# Minibinder variants against YbhF

The starting design is a 63-residue minibinder that lays two helices against YbhF, a putative ABC transporter ATP-binding protein from Lactobacillaceae.

Target: MKRQQIIQVQDLTKKYLINLHENGIGQRIKNLFHPKVKDLIAVNSISFSVYEGESVGFIGQNGAGKTTTIKMLTGTLYPSSGYCRVSGFNPSDQSNDFKRSIAVVMGNKSQLFPDLTPRDYLNLLKVIYEIDDSVFDKTLTRVSHMLNIEDKLDIQTRKLSLGERMKMEFLAGIIIQPKILFLDEPTIGLDVISKRDIRNFLIDLNKQENITIFLTSHDMEDIITVCDRLLIMDKGDLIWNGSTQELINKFKGVKYISFTKEELFDKKKLIYEIVKETDTTITIKVPNNKLESEITRLSKERQGTNYKINELKIEDTRGAS

Starting design: MLKPDPNDTPEEKAERQRKDAIENIKMILRSIKKLIDDDGDDVDIDIVKLKLDLALTLYDMFI

The predicted pose of the binder on its target:
Amino acid sequence: MKRQQIIQVQDLTKKYLINLHENGIGQRIKNLFHPKVKDLIAVNSISFSVYEGESVGFIGQNGAGKTTTIKMLTGTLYPSSGYCRVSGFNPSDQSNDFKRSIAVVMGNKSQLFPDLTPRDYLNLLKVIYEIDDSVFDKTLTRVSHMLNIEDKLDIQTRKLSLGERMKMEFLAGIIIQPKILFLDEPTIGLDVISKRDIRNFLIDLNKQENITIFLTSHDMEDIITVCDRLLIMDKGDLIWNGSTQELINKFKGVKYISFTKEELFDKKKLIYEIVKETDTTITIKVPNNKLESEITRLSKERQGTNYKINELKIEDTRGAS
Amino acid sequence: MLKPDPNDTPEEKAERQRKDAIENIKMILRSIKKLIDDDGDDVDIDIVKLKLDLALTLYDMFI
């Protein structure tokens, strides 16, 4: 079945001008008359598409341009240049039809009113978004049940737990019937059980209601569990665009580390399975995704004199025997 | 606030909606003032803007 593009991004760029402050009395005087300004490129000409009903993870280190990109996609930040269409709209126009087509949930910023009950806030949204009574009641009943918060709707928001407030943020986002759900660190600060509940809820929304999900998270379990595709940002650049399964497959496999053993070598310090041992060498089997950390660990333990670093060898296959 | 009456004329319904919108706008503005009073220089300007947009939307729709 051919899917429609719901997010279209071409050469999207955001630059900021920043003042460079240099120490010294002479330089501070120069800055008063001729300030030094440098472009900070937060997002550097990125291009991608998202199709209707996809669940897309948008990951990268802090400062990689994730939040800046989400703000441009949701219309709260004007791009410096490039092309952006979201649900058929230019987000920068901030039309009412655009706002009705999306919802944004942020784990570190509450949109709720602490002195209201969640039901009071949902009724406010019903008015503002002109939600039909039967659609509102049906959605409220269904989603509050899915999140197991139906008995919390009449409790003042300030009295709710963090996890309960987060679930109310999701309910408020979904009640408007969006086509796209933008999630910025939605599980941050939550316990393991609450994170799992939210992951299952997101999977159900995407599968049962065909809602497009655009998710940032530093918790890779959120990404692996919820997202079909990944976009990876680094220092403003989009460096990966591919399926989650393709990335997982790149981490599959094992490597074999061979090293020379010292006469008093202590096998108990090894974490991974020994697959070959001769009078002078040991070979261990290490998962590919643990290879760098194991090499680092073995290098640090060498300061304890069990083996020599220049004798570590890494092989893709079990060393021909 | 005034309770909806299914027998209202269109004019009575519109007046009730206008009064409800005014009360919601006031509540939103009080919430914004409380945020500023509580957080001072640390106030999250993005949340203030979001709440202002809600209030302005109600104003444009009903006032």

Binder helix 1 gathers Met27, Ile28 and Ser31 around Phe113, in a target loop. Helix 2 also reaches that ring and sets Leu54, Leu58 and Phe62 along a hydrophobic target helix bearing Leu124, Val127 and Ile128. Binder Asp44, Asp46 and Asp53 form salt bridges with target Lys109, Lys71 and Lys99, respectively. All structures and binding outcomes here are computed, not measured.

## Phenylalanine in place of Met27

Introducing phenylalanine at binder position 27 is predicted to lower binding. The helix 1 methionine lies against target Phe113 and Leu116, and a rigid ring may fit there less well than a flexible chain. The variant cannot be placed reliably, so its contacts are unknown. The starting design remains the running best.

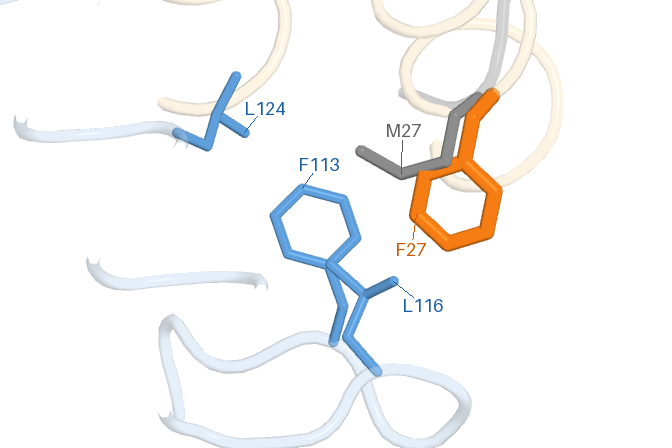
Phenylalanine (orange) in place of Met27 (gray), with target Phe113, Leu116 and Leu124 (blue). The close-ups each come from a single predicted structure, whose polar contacts are dashed; some don't hold up in repeat predictions, and the text doesn't count them.

## Methionine in place of Leu54

With methionine at position 54, the binder's hold is expected to tighten. In helix 2, leucine touches target Phe113 and Ile128, whereas methionine touches Leu124 and Ile128. The unbranched chain may settle better against the target helix, apparently outweighing the loss of binder Asp53's salt bridge to target Lys99. This variant becomes the running best.

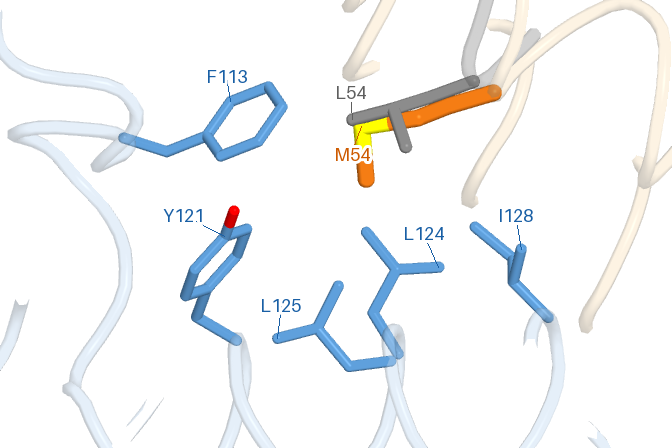
Methionine in place of Leu54, with target Phe113, Tyr121, Leu124, Leu125 and Ile128.

## Serine in place of Met1

In a word, the predicted effect of this step is neutral. The binder's terminal methionine rests on target Asn123, while serine finds no lasting partner, and binder Ile28 gains a contact with target Leu124. The terminal contact may be worth little, or the changes may cancel. The edit is not kept.

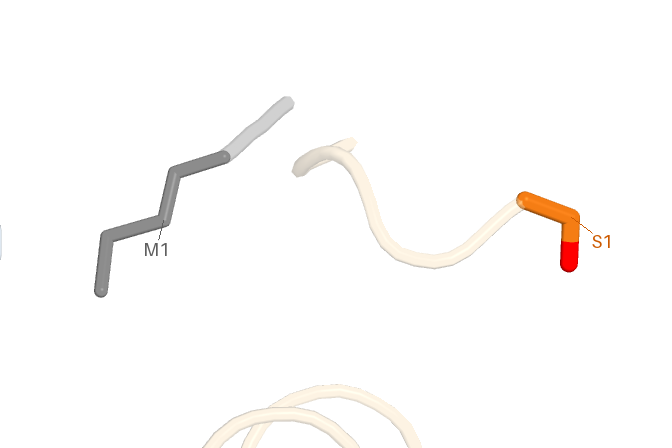
Serine in place of Met1, with the old binder laid onto the new pose and no target residue close enough to draw.

## Phenylalanine in place of Ile28

This edit produces much weaker predicted binding and is dropped. Isoleucine in helix 1 meets target Phe113, and the variant has no dependable modelled position. Crowding by the larger ring is a plausible cause, suggesting that hydrophobicity alone is not enough here.

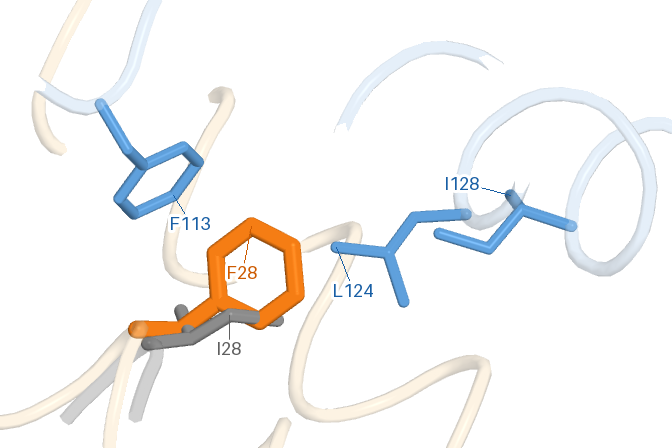
Phenylalanine in place of Ile28, with target Phe113, Leu124 and Ile128.

## Lysine in place of Gln17 and isoleucine in place of Leu50

Introducing both edits leaves predicted binding about the same. Position 17, in helix 1, has no steady target partner with either residue, and isoleucine in helix 2 sits against target Gln111 as leucine does. Binder Lys51 gains a hydrogen bond to the backbone of target Leu112, without evident net benefit. Neither edit is carried forward.

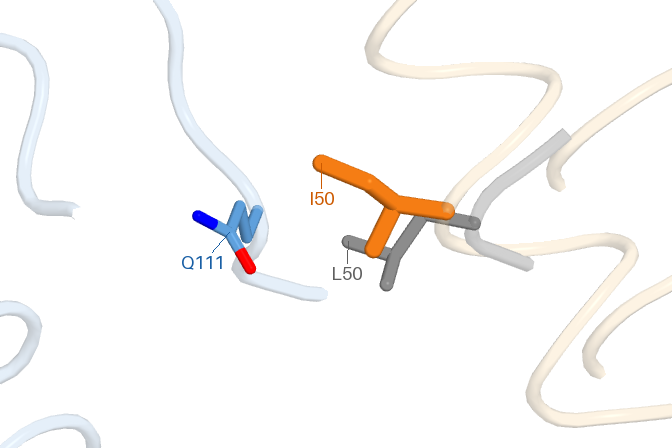
Isoleucine in place of Leu50, with target Gln111.

## Threonine in place of Ile47

With threonine at position 47, the binder's hold is expected to loosen. In the running best, this helix 2 isoleucine leans on target Lys109, whereas threonine only grazes Ser110. The smaller, polar residue probably covers the lysine's hydrocarbon stem less well. Isoleucine stays.

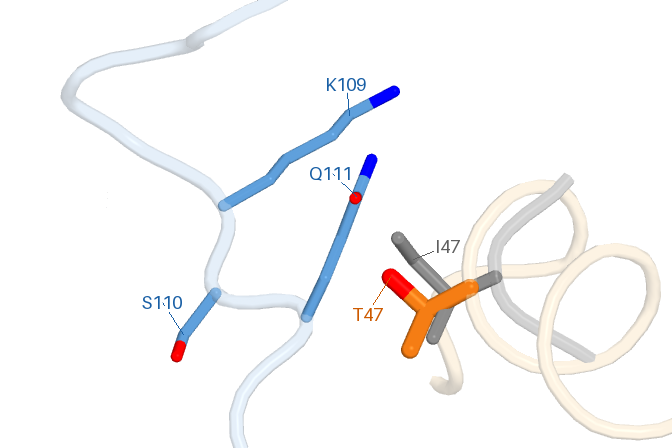
Threonine in place of Ile47, with target Lys109, Ser110 and Gln111.

## Methionine in place of Leu50 and lysine in place of Leu58

The computed verdict on this pair is far worse, and both are discarded. In helix 2, Leu50 contacts target Gln111, and Leu58 covers target Leu124 and Ile128. No trustworthy arrangement emerges for the variant. A charge on that hydrophobic surface could be costly, but the step does not separate the two edits.

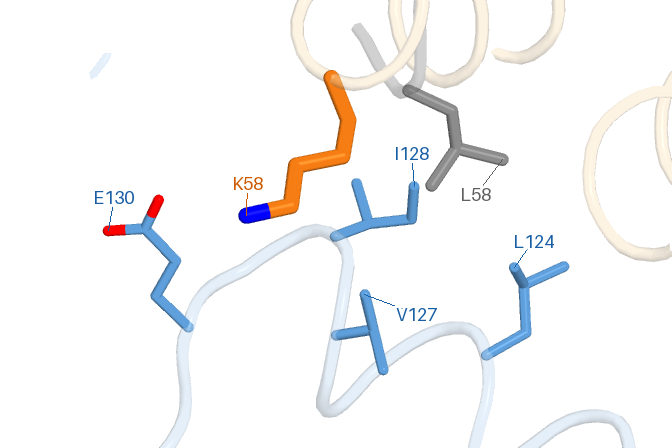
Lysine in place of Leu58, with target Leu124, Val127, Ile128 and Glu130.

## Tyrosine in place of Ser31

What tyrosine at position 31 produces is tighter predicted binding. The helix 1 serine touches only target Phe113, while tyrosine extends to Pro114 as well. Aromatic rings often stack well on proline, which may explain the gain. Binder Lys51 also acquires a hydrogen bond to the backbone of target Gln111. Tyr31 joins Met54 in the running best.

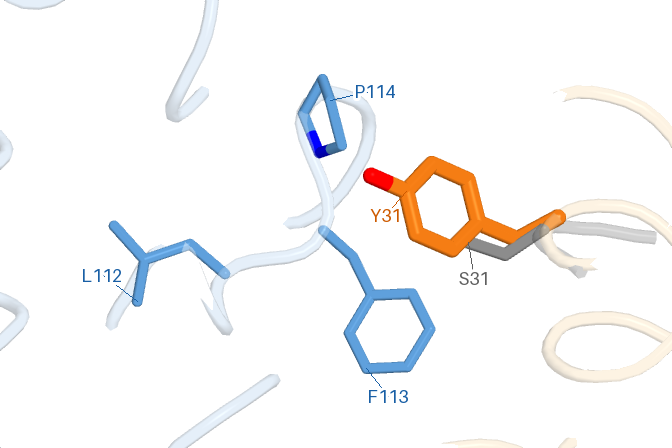
Tyrosine in place of Ser31, with target Leu112, Phe113 and Pro114.

## Glutamine in place of Tyr31

Introducing glutamine at the same position is predicted to lower binding sharply. It keeps the contact with target Phe113 and hydrogen-bonds to Asp115, but leaves Pro114, while binder Met54 picks up target Phe113. These new contacts seem a poor exchange for a ring against the proline, and tyrosine is retained.

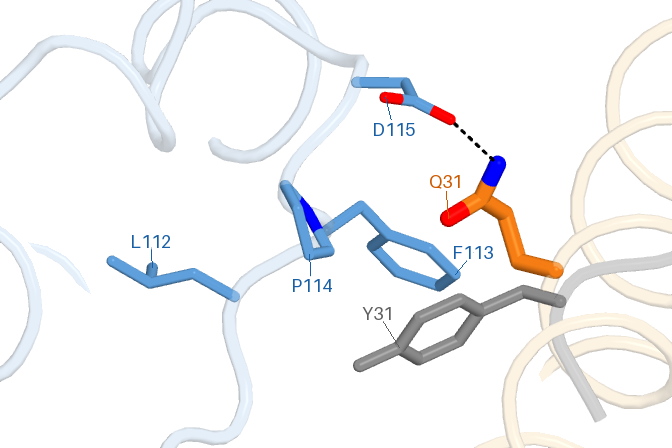
Glutamine in place of Tyr31, with target Leu112, Phe113, Pro114 and Asp115.

## Leucine in place of Lys51

With leucine at position 51, the modelled hold loosens greatly, so lysine stays. This helix 2 lysine lies along target Phe113 and donates a hydrogen bond to the backbone of target Gln111. Leucine has neither its reach nor its polar tip. Either could matter, though the variant's placement is too uncertain to tell.

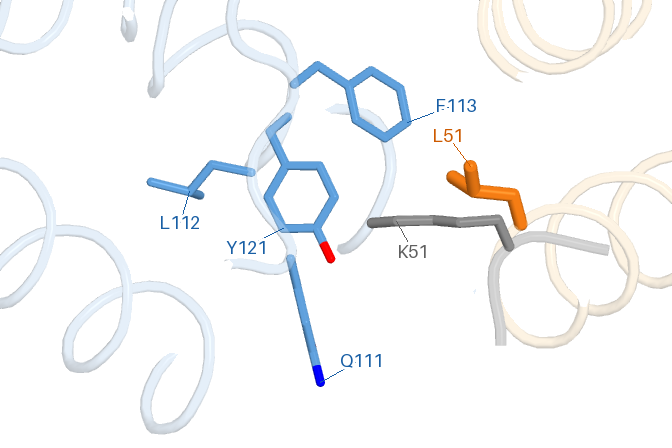
Leucine in place of Lys51, with target Gln111, Leu112, Phe113 and Tyr121.

## Arginine in place of Met61

The prediction for this edit is best summed up as neutral. Methionine in helix 2 touches target Glu130. Arginine keeps that contact, adding a salt bridge to it and hydrogen bonds to the backbone of target Val127 and Ile128. However, it also approaches the like charge of target Arg100, and binder Leu58 loses target Leu124. Gains and costs may balance, and the edit is not adopted.

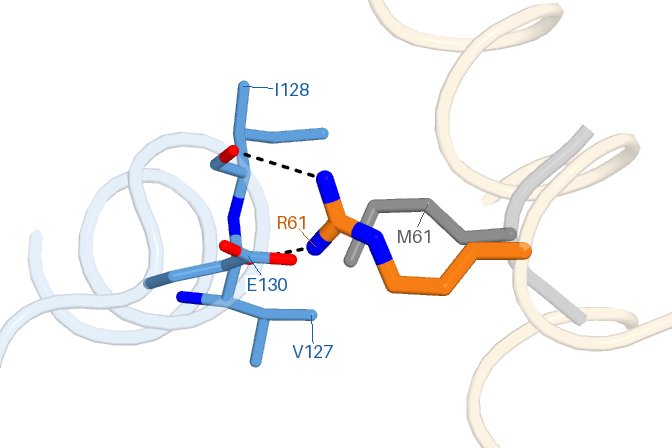
Arginine in place of Met61, with target Val127, Ile128 and Glu130.

## Glutamate in place of Asp8 and asparagine in place of Asp20

Together these edits produce tighter computed binding, and both enter the running best. Neither position 8, in a binder loop, nor position 20, in helix 1, steadily touches the target before or after. The contacts do not explain the gain, and neither edit can be credited alone.

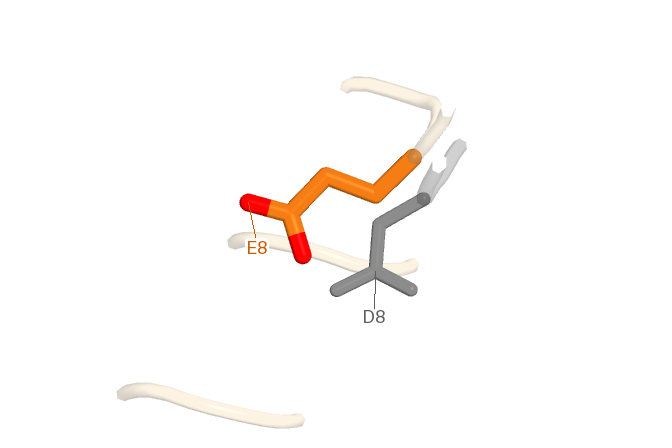
Glutamate in place of Asp8, with no target residue near enough to draw.

## Glycine in place of Lys51 and phenylalanine in place of Leu58

Introducing this pair is expected to lower binding steeply, and neither is kept. Glycine removes the side chain that engages target Gln111 and Phe113, and may destabilize helix 2. Phenylalanine adds bulk where leucine fits against target Leu124 and Ile128. The resulting complex cannot be modelled with confidence, and either edit or both may be responsible.

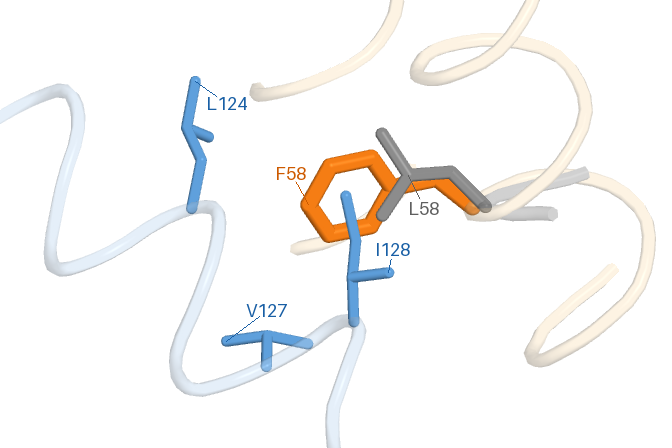
Phenylalanine in place of Leu58, with target Leu124, Val127 and Ile128.

## Glutamine in place of Asp44

With glutamine at position 44, the predicted hold becomes far looser. Both residues touch target Lys109 from a binder loop, but only aspartate forms a salt bridge with it. Charge pairing therefore appears to be what counts here, and aspartate is retained.

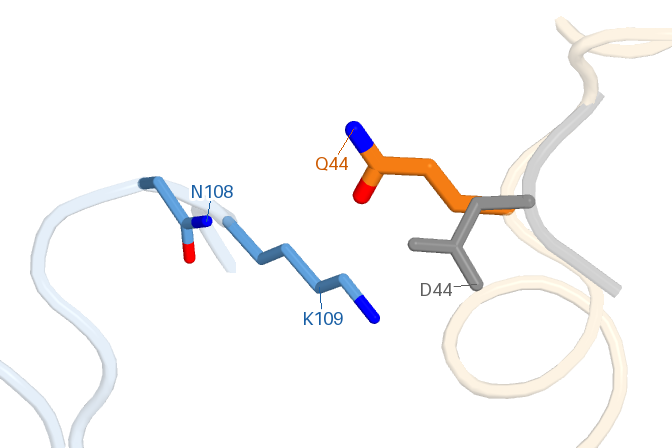
Glutamine in place of Asp44, with target Asn108 and Lys109.

## The design with Glu8, Asn20, Tyr31 and Met54

The best design overall carries glutamate in place of Asp8, asparagine in place of Asp20, tyrosine in place of Ser31 and methionine in place of Leu54. Its predicted binding is far better than the starting design's, and its interface is modelled with confidence.

Final design: MLKPDPNETPEEKAERQRKNAIENIKMILRYIKKLIDDDGDDVDIDIVKLKLDMALTLYDMFI

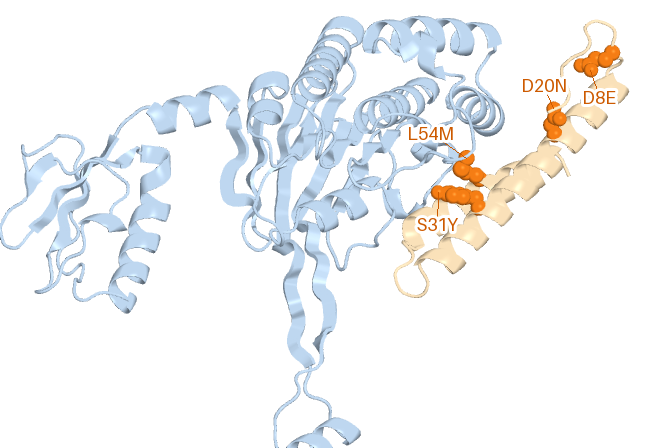
The whole complex, with the target pale blue, the binder pale orange and side chains that differ from the start as orange spheres.

## What this target wants from a binder

Around the target's Phe113 loop, the predictions favor aliphatic residues at binder positions 27 and 28 (methionine and isoleucine), a tyrosine at 31 that reaches target Pro114, and a lysine at 51 that can bond to the loop's backbone. Against target Leu124 and Ile128, they favor a flexible methionine at 54 beside leucine at 58. Near target Lys109, they favor a negative charge at 44 and a hydrophobic residue at 47.

They disfavor phenylalanine at 27 or 28, glutamine at 31 or 44, threonine at 47 and leucine at 51. Glycine at 51 and lysine or phenylalanine at 58 are suspect, though each appears only alongside another edit. Positions 1 and 61 tolerate the replacements tried, as do 17 and 50 when changed together to lysine and isoleucine. Extra hydrogen bonds or salt bridges do not by themselves ensure better predicted binding, and seem to help little when nonpolar contact is lost in exchange.